How does an antibody hold a mostly helical surface where oily and charged side chains sit close together? This site on Arabidopsis thaliana VPS28-1 (vacuolar protein sorting-associated protein 28 homolog 1) mixes aromatic rings and methionines, which favor burial, with polar groups that need partners when they lose their water.

Target sequence: MEVKLWNDKREREMYENFAELYAIIKATEKLEKAYIRDLISPSEYETECQKLIVHFKTLSASLKDMVPNIERFAETYKMDCSAAVYRLVTSGVPATVEHRAAASASTSSSASVVAECVQNFITSMDSLKLNMVAVDQVYPLLSDLSASLNKLSILPPDFEGKIKMKEWLLRLSKMGASDELTEQQARQLHFDLESSYNSFMAALPNAGN

Starting antibody Fv: VH: QVQLVQSGAEVKKPGASVKVSCKASGYTFRRYGINWVRQAPGQGLEWMGWISAYQGYTDYAQKVQGRVTMTADTSTSTAYMDLRSLRSDDTAVYYCARDRNFLPFYGMDVWGQGTTVTVSS VL: DIVMTQTPLSLSVTPGQPASISCKSSQSLLHSDGKTSLYWYLQKPGQPPQLLIYEVSNRFSGVPDRFSGSGSGTDFTLKISRVEAEDVGIYYCMQSIKLPLTFGQGTKVEIK

Predicted complex (target, then binder):
């Protein structure tokens, strides 16, 4: 029965997402502890933490019906991950980003815009790894990324990521909504996203001496 | 049409074990948690534990920790509660109850009919 | 463990008159998500418990509108505006702010 098969596939995916949610909370706790204990550099911590936050948001959204409250999940499974729960649920940004925002005492949302850009980069790359290659799945992701990059005034107008994402958005705008990227196009987009992400991180203040 | 149907009454001697079954129907078994609650004669309700119907993860009340095993068989939509080393104060009606959500925090909206377990020498 | 205390433990009511049951918790039942984890059940004679009220004040499906719940923090009340013969039984409050789940002692409601 097709209906029974679809339900089985969907349930299998939710099981995998549930296990990954548990793993991400555990990994975030270990990362937070490593940072506090000076076992990882602030820049390595920030990059890995932002990846975990973006993955967490995707998984928690997909599991919302089964796990509407992450604190209750962590308590029920006795995870002892209070630092991770704070980071993922309460703060939503790495400790380094949170500390810089607090120290500035500015009303500027620069740290928030940087976090938005990183989130959009990671979400776009991870969505391609999950084989989300239809135009109506990809276009909103790249549009959000492009918009967030344009908010960040420290990036020049000719920043690689702005140019490449604009070119991809133009290409996608000429396709049908249900059309899919070819495997070659998806690999190229993933490469362009990674290249742009690396350039973005290099362009941030304090990224290098 | 959502219902939980439990196995029949049991009479046991102290030191024995009992395994109560709870057959679910009319809903997606894996999406909701199953609580076990007991009621001694003339007494109130006592929570014994919860099981995730999806992966079999459990949380037990301290009073029965070490003596209870809760399991779920998703292929038959059946939850089980196995209580070992029975004592006379385990005499009670045992209920399975579905939580309104996956985790055991949202209220028990569907209850089984109850299974009377009598422990006497 | 969170202790749930009900008063009165027994209530004899003339048909058509109101009834009120108090439930107090040893800790706040307010969760960080803004919801309060307090539930009411009715166990009619010879039956399993049935859910009446979830999250303090929400009537479960099929529950008559003569039942209402109220309260906050640690103090909660179940009210029956006009008691009917079918309302006879034992009423329990329950908390689910943390495990283990705990119930009040029960309030037996009888028709006089």
């Amino acid at each position: 029965m097709e209906v029974k098969l679809w339900n089985d596939k969907r349930e299998r995916e939710m099981y995998e997402n549930f296990a990954e949610l548990y793993a991400i909370i555990k990994a975030t706790e270990k990362l937070e502890k490593a940072y506090i204990r000076d076992l990882i550099s602030p820049s390595e911590y920030e990059t890995e933490c932002q990846k975990l936050i973006v993955h967490f948001k995707t998984l928690s959204a997909s599991l919302k019906d089964m796990v509407p409250n992450i604190e209750r999940f962590a308590e029920t499974y006795k995870m002892d991950c209070s630092a991770a729960v704070y980071r993922l649920v309460t703060s939503g940004v790495p400790a380094t980003v949170e500390h810089r925002a607090a120290a500035s005492a500015s009303t500027s949302s620069s740290a928030s815009v940087v976090a938005e850009c990183v989130q959009n980069f990671i979400t776009s790359m991870d969505s391609l790894k999950l084989n989300m290659v239809a135009v109506d799945q990809v276009y909103p992701l790249l549009s959000d990324l492009s918009a967030s990059l344009n908010k960040l005034s420290i990036l020049p107008p000719d920043f690689e990521g702005k140019i490449k994402m604009k070119e991809w958005l133009l290409r996608l705008s000429k396709m049908g909504a249900s059309d899919e990227l070819t495997e070659q196009q998806a690999r190229q987009l993933h490469f362009d996203l990674e290249s742009s992400y690396n350039s973005f991180m290099a362009a941030l203040p304090n990224a290098g001496n | 049409q959502v219902q939980l149907v439990q196995s029949g009454a049991e009479v046991k001697k102290p030191g024995a074990s009992v395994k109560v079954s709870c057959k679910a129907s009319g809903y997606t078994f894996r999406r909701y948690g199953i609580n076990w609650v007991r009621q001694a004669p003339g007494q109130g309700l006592e929570w014994m534990g919860w099981i995730s119907a999806y992966q079999g993860y459990t949380d037990y009340a301290q009073k029965v920790q070490g003596r209870v095993t809760m399991t779920a068989d998703t292929s038959t939509s059946t939850a089980y509660m196995d209580l070992r080393s029975l004592r006379s104060d385990d005499t009670a009606v045992y209920y399975c109850a579905r939580d309104r959500n996956f985790l055991p925090f949202y209220g028990m909206d569907v209850w089984g009919q109850g299974t009377t377990v009598t422990v006497s020498s | 463990d969170i202790v749930m205390t009900q008063t009165p433990l027994s209530l004899s009511v003339t048909p058509g008159q109101p009834a009120s049951i108090s439930c107090k918790s040893s800790q706040s039942l307010l969760h960080s998500d803004g919801k309060t984890s307090l539930y009411w059940y009715l166990q009619k004679p010879g039956q399993p418990p049935q859910l009446l009220i979830y999250e303090v004040s929400n009537r479960f499906s099929g529950v008559p509108d003569r039942f209402s719940g109220s309260g906050s923090g640690t103090d909660f009340t179940l009210k029956i505006s006009r008691v009917e013969a079918e309302d006879v039984g034992i009423y329990y409050c329950m908390q689910s702010i943390k495990l283990p789940l705990t119930f009040g002692q029960g309030t037996k409601v009888e028709i006089k």

HC and LC mark the binder's heavy and light chains, each numbered sequentially. Every structure here, and every verdict on binding, comes from computation rather than measurement.

## Mutant 1: HC 55

Predict the consequence of HC Gln55 to Glu, in CDR-H2, for target engagement.

Result: Probably stronger engagement. The starting design has no reliably modelled binding position, whereas Glu55 rests against target Phe18 and Tyr77 and hydrogen-bonds to the latter. A carboxylate is a good acceptor for a tyrosine hydroxyl, which may help anchor the loop. This becomes the running best.

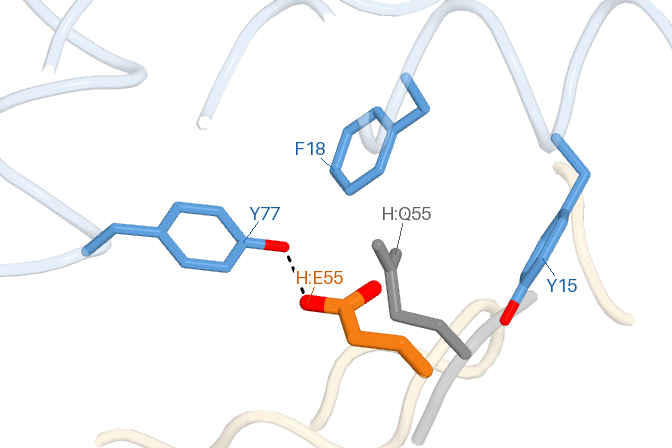
HC Gln55 to Glu, with the old side chain gray, the new one orange, and target Tyr15, Phe18 and Tyr77 blue. The close-ups each come from a single predicted structure, whose polar contacts are dashed; a bond that most other predictions lack is treated as absent in the text.

## Mutant 2: LC 37

Would LC Ser37 to Trp, in CDR-L1, strengthen how the binder grips the target?

Result: No, predicted binding stays roughly where it was. Serine hydrogen-bonds to target Arg72, while tryptophan lies against it, perhaps an even trade. New contacts from HC Arg30 and Arg31 bring no evident benefit, and the mutation is dropped.

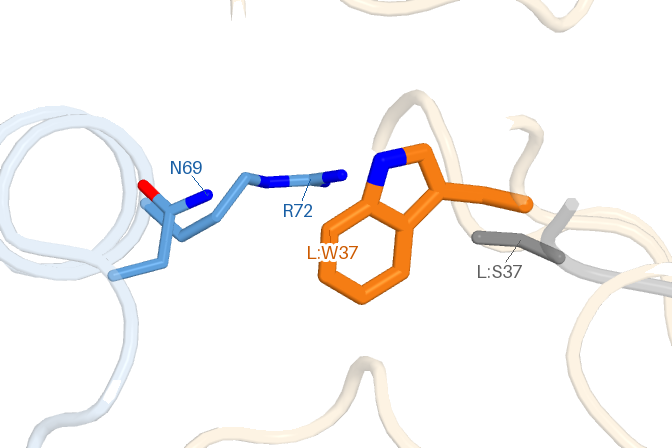
LC Ser37 to Trp, with target Asn69 and Arg72.

## Mutant 3: HC 105

Would you expect HC Phe105 to Glu, in CDR-H3, to help this binder engage the target?

Result: No, modelled engagement seems unaffected. Like phenylalanine, glutamate packs against target Arg72. It also hydrogen-bonds to target Thr76 and, through its backbone, to Arg72, but the LC Ser96 bond to that arginine disappears. Gains and losses may cancel, and Phe105 stays.

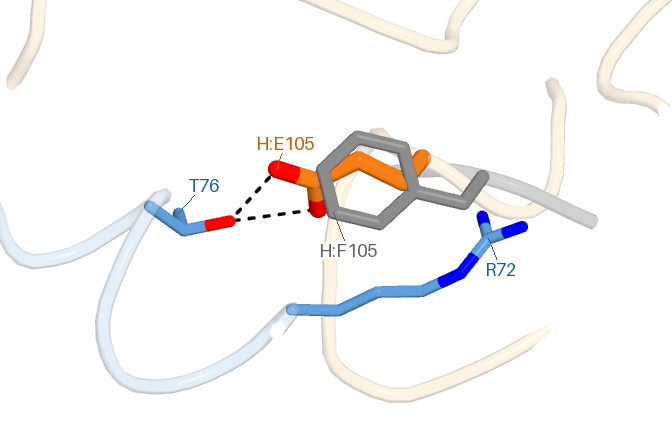
HC Phe105 to Glu, with target Arg72 and Thr76.

## Mutant 4: LC 37

What does LC Ser37 to Gln do to target engagement?

Result: Essentially no change is predicted. Glutamine gives up serine's hydrogen bond and only grazes target Arg72, suggesting that this bond contributes little. The running best stands.

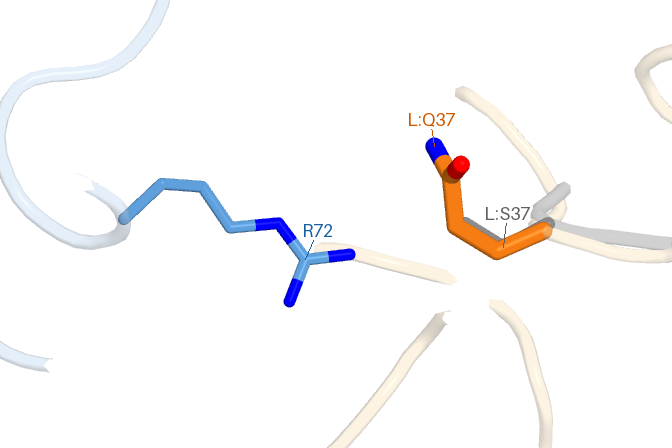
LC Ser37 to Gln, with target Arg72.

## Mutant 5: LC 37

Would LC Ser37 to Tyr strengthen the grip?

Result: Yes, it strengthens predicted binding. Tyrosine also gives up the bond and scarcely reaches target Arg72, so its own contacts do not explain the gain. HC Phe105 now meets target Thr76, hinting at an indirect effect. Tyr37 joins HC Glu55 in the running best.

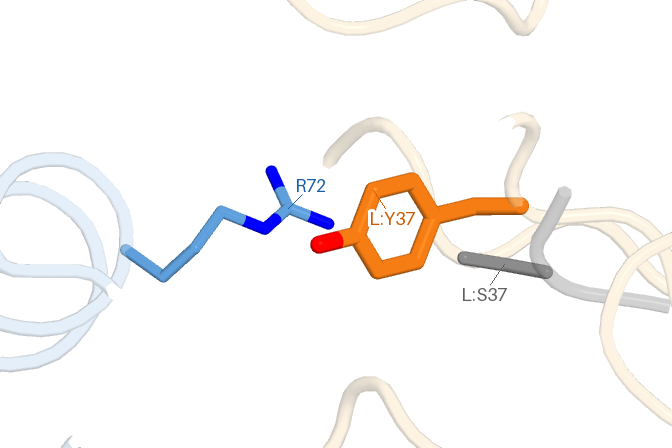
LC Ser37 to Tyr, with target Arg72.

## Mutant 6: HC 106

Would you expect HC Tyr106 to Trp, in CDR-H3, to help?

Result: No, it is expected to hinder engagement severely. Tyrosine sits against target Pro68, a common pairing of rings, but with tryptophan the binder cannot be placed reliably. The larger ring may not fit, or the hydroxyl may matter. Tyr106 stays.

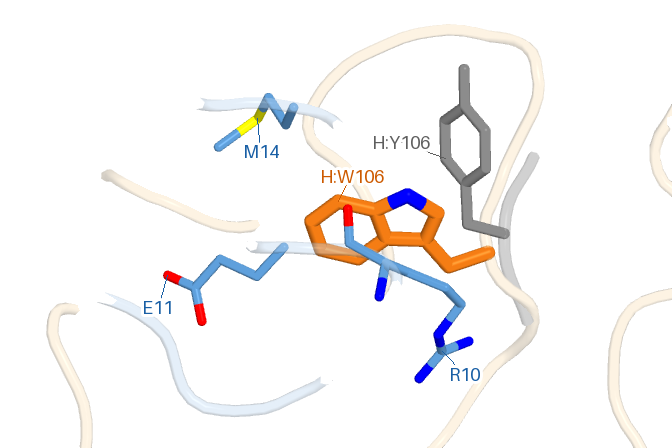
HC Tyr106 to Trp, with the old binder laid onto the new pose and target Arg10, Glu11 and Met14 drawn.

## Mutant 7: HC 54 and LC 98

Predict the consequence of pairing HC Tyr54 to Ile, in CDR-H2, with LC Lys98 to Asp, in CDR-L3.

Result: Probably no change in engagement. Tyr54 packs against target Tyr15 and Phe18 and hydrogen-bonds to the Tyr15 backbone; isoleucine contacts target Tyr15 and Met66 without that bond. LC 98 only brushes the target with either charge. Both mutations may be tolerated, or they may offset each other, and neither is kept.

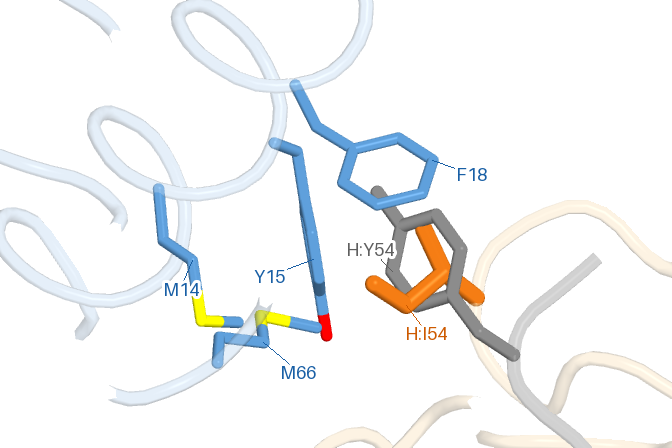
HC Tyr54 to Ile, with target Met14, Tyr15, Phe18 and Met66.

## Mutant 8: HC 102

Would HC Phe102 to Trp, in CDR-H3, tighten the binder's hold?

Result: No, it weakens the predicted grip. Phenylalanine nestles among target Phe18, Met66 and Tyr77. Tryptophan keeps these neighbors, adds target Val67 and Phe73, and hydrogen-bonds to Tyr77, yet HC Asn101 loses its bond to the target Asp65 backbone. The extra bulk may distort the loop, so touching more of the target need not help. Phe102 stays.

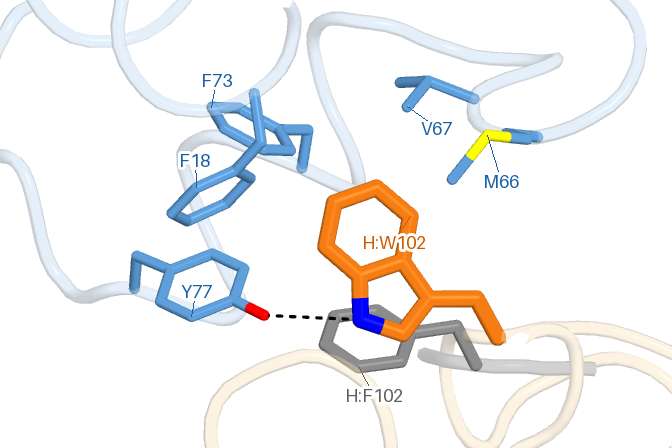
HC Phe102 to Trp, with target Phe18, Met66, Val67, Phe73 and Tyr77.

## Mutant 9: HC 106

Would you expect HC Tyr106 to Leu to help this binder engage?

Result: No, computed engagement is far weaker. The ring that lay on target Pro68 is gone, and no dependable binding position emerges. With both a larger aromatic and a smaller aliphatic residue faring badly, hydrophobicity alone seems insufficient. Tyrosine is retained.

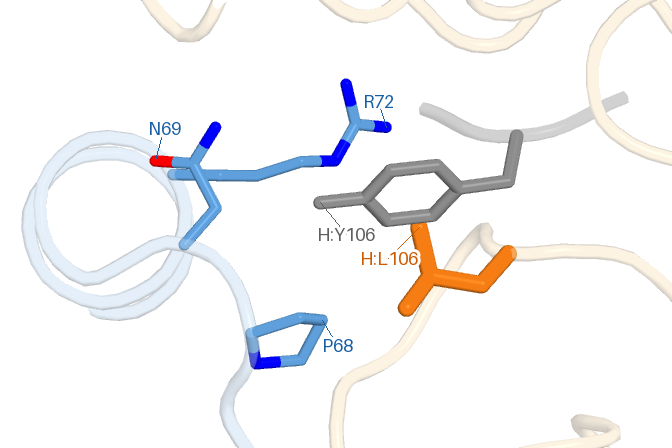
HC Tyr106 to Leu, with target Pro68, Asn69 and Arg72.

## Mutant 10: HC 54 and 105

What happens to engagement when HC Tyr54 to Leu is combined with HC Phe105 to Tyr?

Result: Much stronger engagement is predicted. Leucine loses the backbone hydrogen bond but still covers target Tyr15 and Phe18. Tyr105 stays against target Arg72 and hydrogen-bonds to target Thr76, where phenylalanine only packed. Plausibly leucine suits the aromatic patch and the added hydroxyl suits threonine, but neither mutation can be credited alone. Both enter the running best.

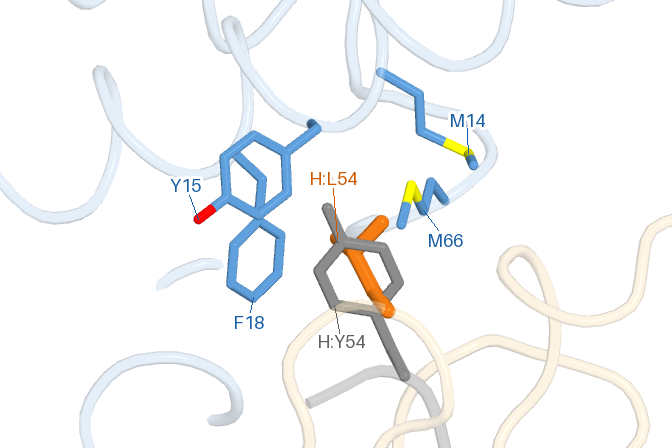
HC Tyr54 to Leu, with target Met14, Tyr15, Phe18 and Met66.

## Mutant 11: HC 105

Would HC Tyr105 to Gln strengthen the grip?

Result: No, predicted binding stays about level. Glutamine reproduces both the packing against target Arg72 and the hydrogen bond to target Thr76, so a ring appears optional here. The running best keeps tyrosine.

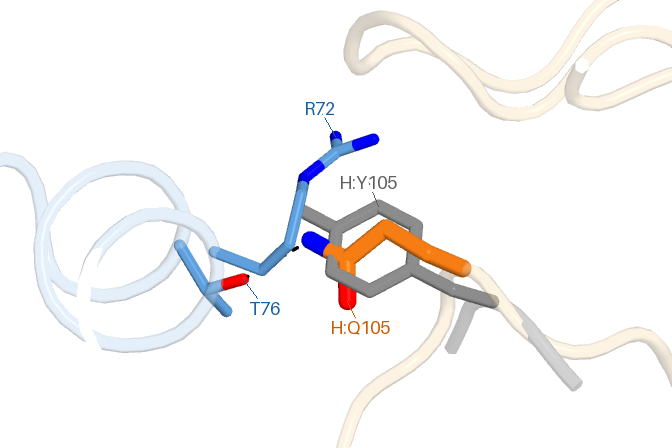
HC Tyr105 to Gln, with target Arg72 and Thr76.

## Mutant 12: HC 55 and 105

Would you expect HC Glu55 to Tyr, together with HC Tyr105 to Phe, to help?

Result: No, the pair is predicted to hinder engagement greatly. The side chains that hydrogen-bonded to target Tyr77 and Thr76 are replaced, and the binder's placement becomes uncertain. Earlier designs tolerate Phe105, so suspicion falls on Tyr55, though it is not tested alone. Both mutations are dropped.

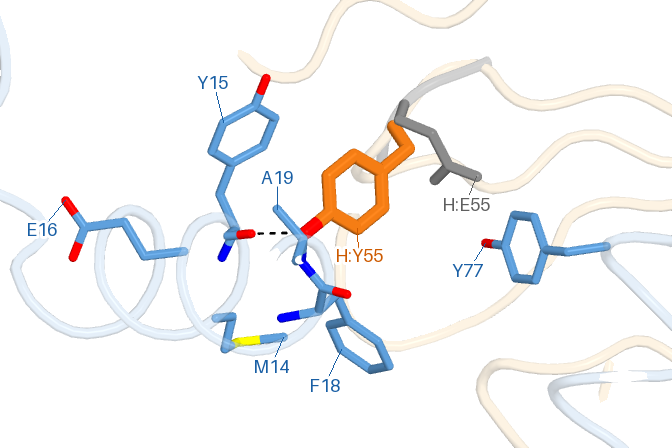
HC Glu55 to Tyr, with target residues including Tyr15, Phe18 and Tyr77.

## Mutant 13: HC 105

Predict the consequence of HC Tyr105 to Ser.

Result: Probably weaker engagement. Serine hydrogen-bonds to target Arg72 but no longer packs against it or reaches target Thr76. Since glutamine does both at no apparent cost, serine is likely too short. Tyr105 remains.

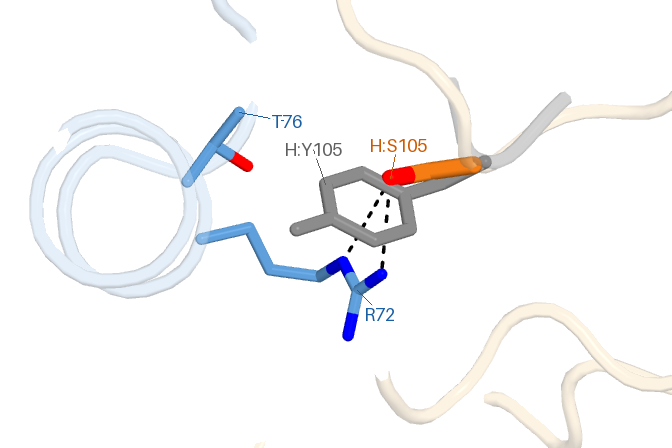
HC Tyr105 to Ser, with target Arg72 and Thr76.

## Mutant 14: LC 33

Would LC Asp33 to Thr, in CDR-L1, strengthen the binder's hold?

Result: No, the modelled grip weakens. Threonine preserves the hydrogen bond to target Asn69 but loses aspartate's packing there. The neighboring LC Ser32 loses its bond to target Glu71, although LC His31 gains one to target Glu75. The branched side chain may shift this polar loop, and Asp33 stays.

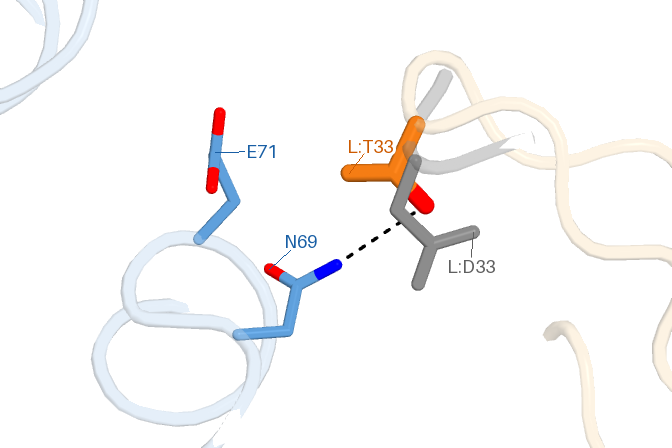
LC Asp33 to Thr, with target Asn69 and Glu71.

## What does this target want?

The overall best is mutant 10, predicted to bind far better than the start. It carries HC Tyr54 to Leu, HC Gln55 to Glu, HC Phe105 to Tyr and LC Ser37 to Tyr.

Its sequence: VH: QVQLVQSGAEVKKPGASVKVSCKASGYTFRRYGINWVRQAPGQGLEWMGWISALEGYTDYAQKVQGRVTMTADTSTSTAYMDLRSLRSDDTAVYYCARDRNFLPYYGMDVWGQGTTVTVSS VL: DIVMTQTPLSLSVTPGQPASISCKSSQSLLHSDGKTYLYWYLQKPGQPPQLLIYEVSNRFSGVPDRFSGSGSGTDFTLKISRVEAEDVGIYYCMQSIKLPLTFGQGTKVEIK

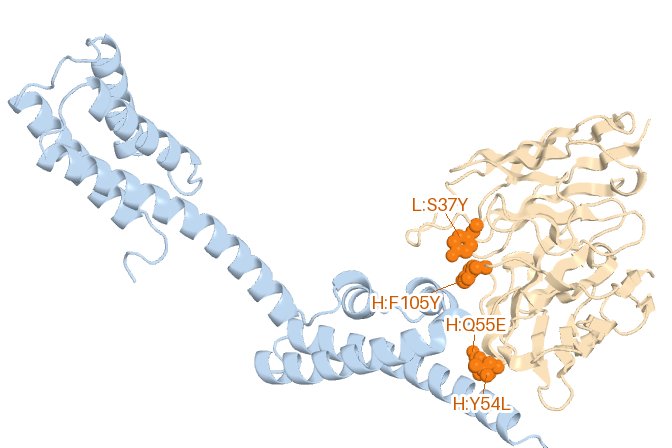
The final complex, with the target pale blue, the binder pale orange and the changed side chains as orange spheres.

Against the target's Tyr15, Phe18, Met66 and Tyr77 patch, the predictions favor hydrophobic side chains of moderate size: phenylalanine at HC 102 and leucine at HC 54, the latter introduced alongside HC Tyr105. Beside them, they favor glutamate at HC 55 as a hydrogen-bond partner for target Tyr77.

Elsewhere they favor tyrosine at HC 106 by target Pro68, and a long polar side chain at HC 105, tyrosine or glutamine, spanning target Arg72 and Thr76. Aspartate is preferred at LC 33 by target Asn69, and tyrosine at LC 37 despite its minimal contact.

They argue against tryptophan at HC 102, serine at HC 105 and threonine at LC 33, and most strongly against tryptophan or leucine at HC 106 or pairing HC Tyr55 with HC Phe105.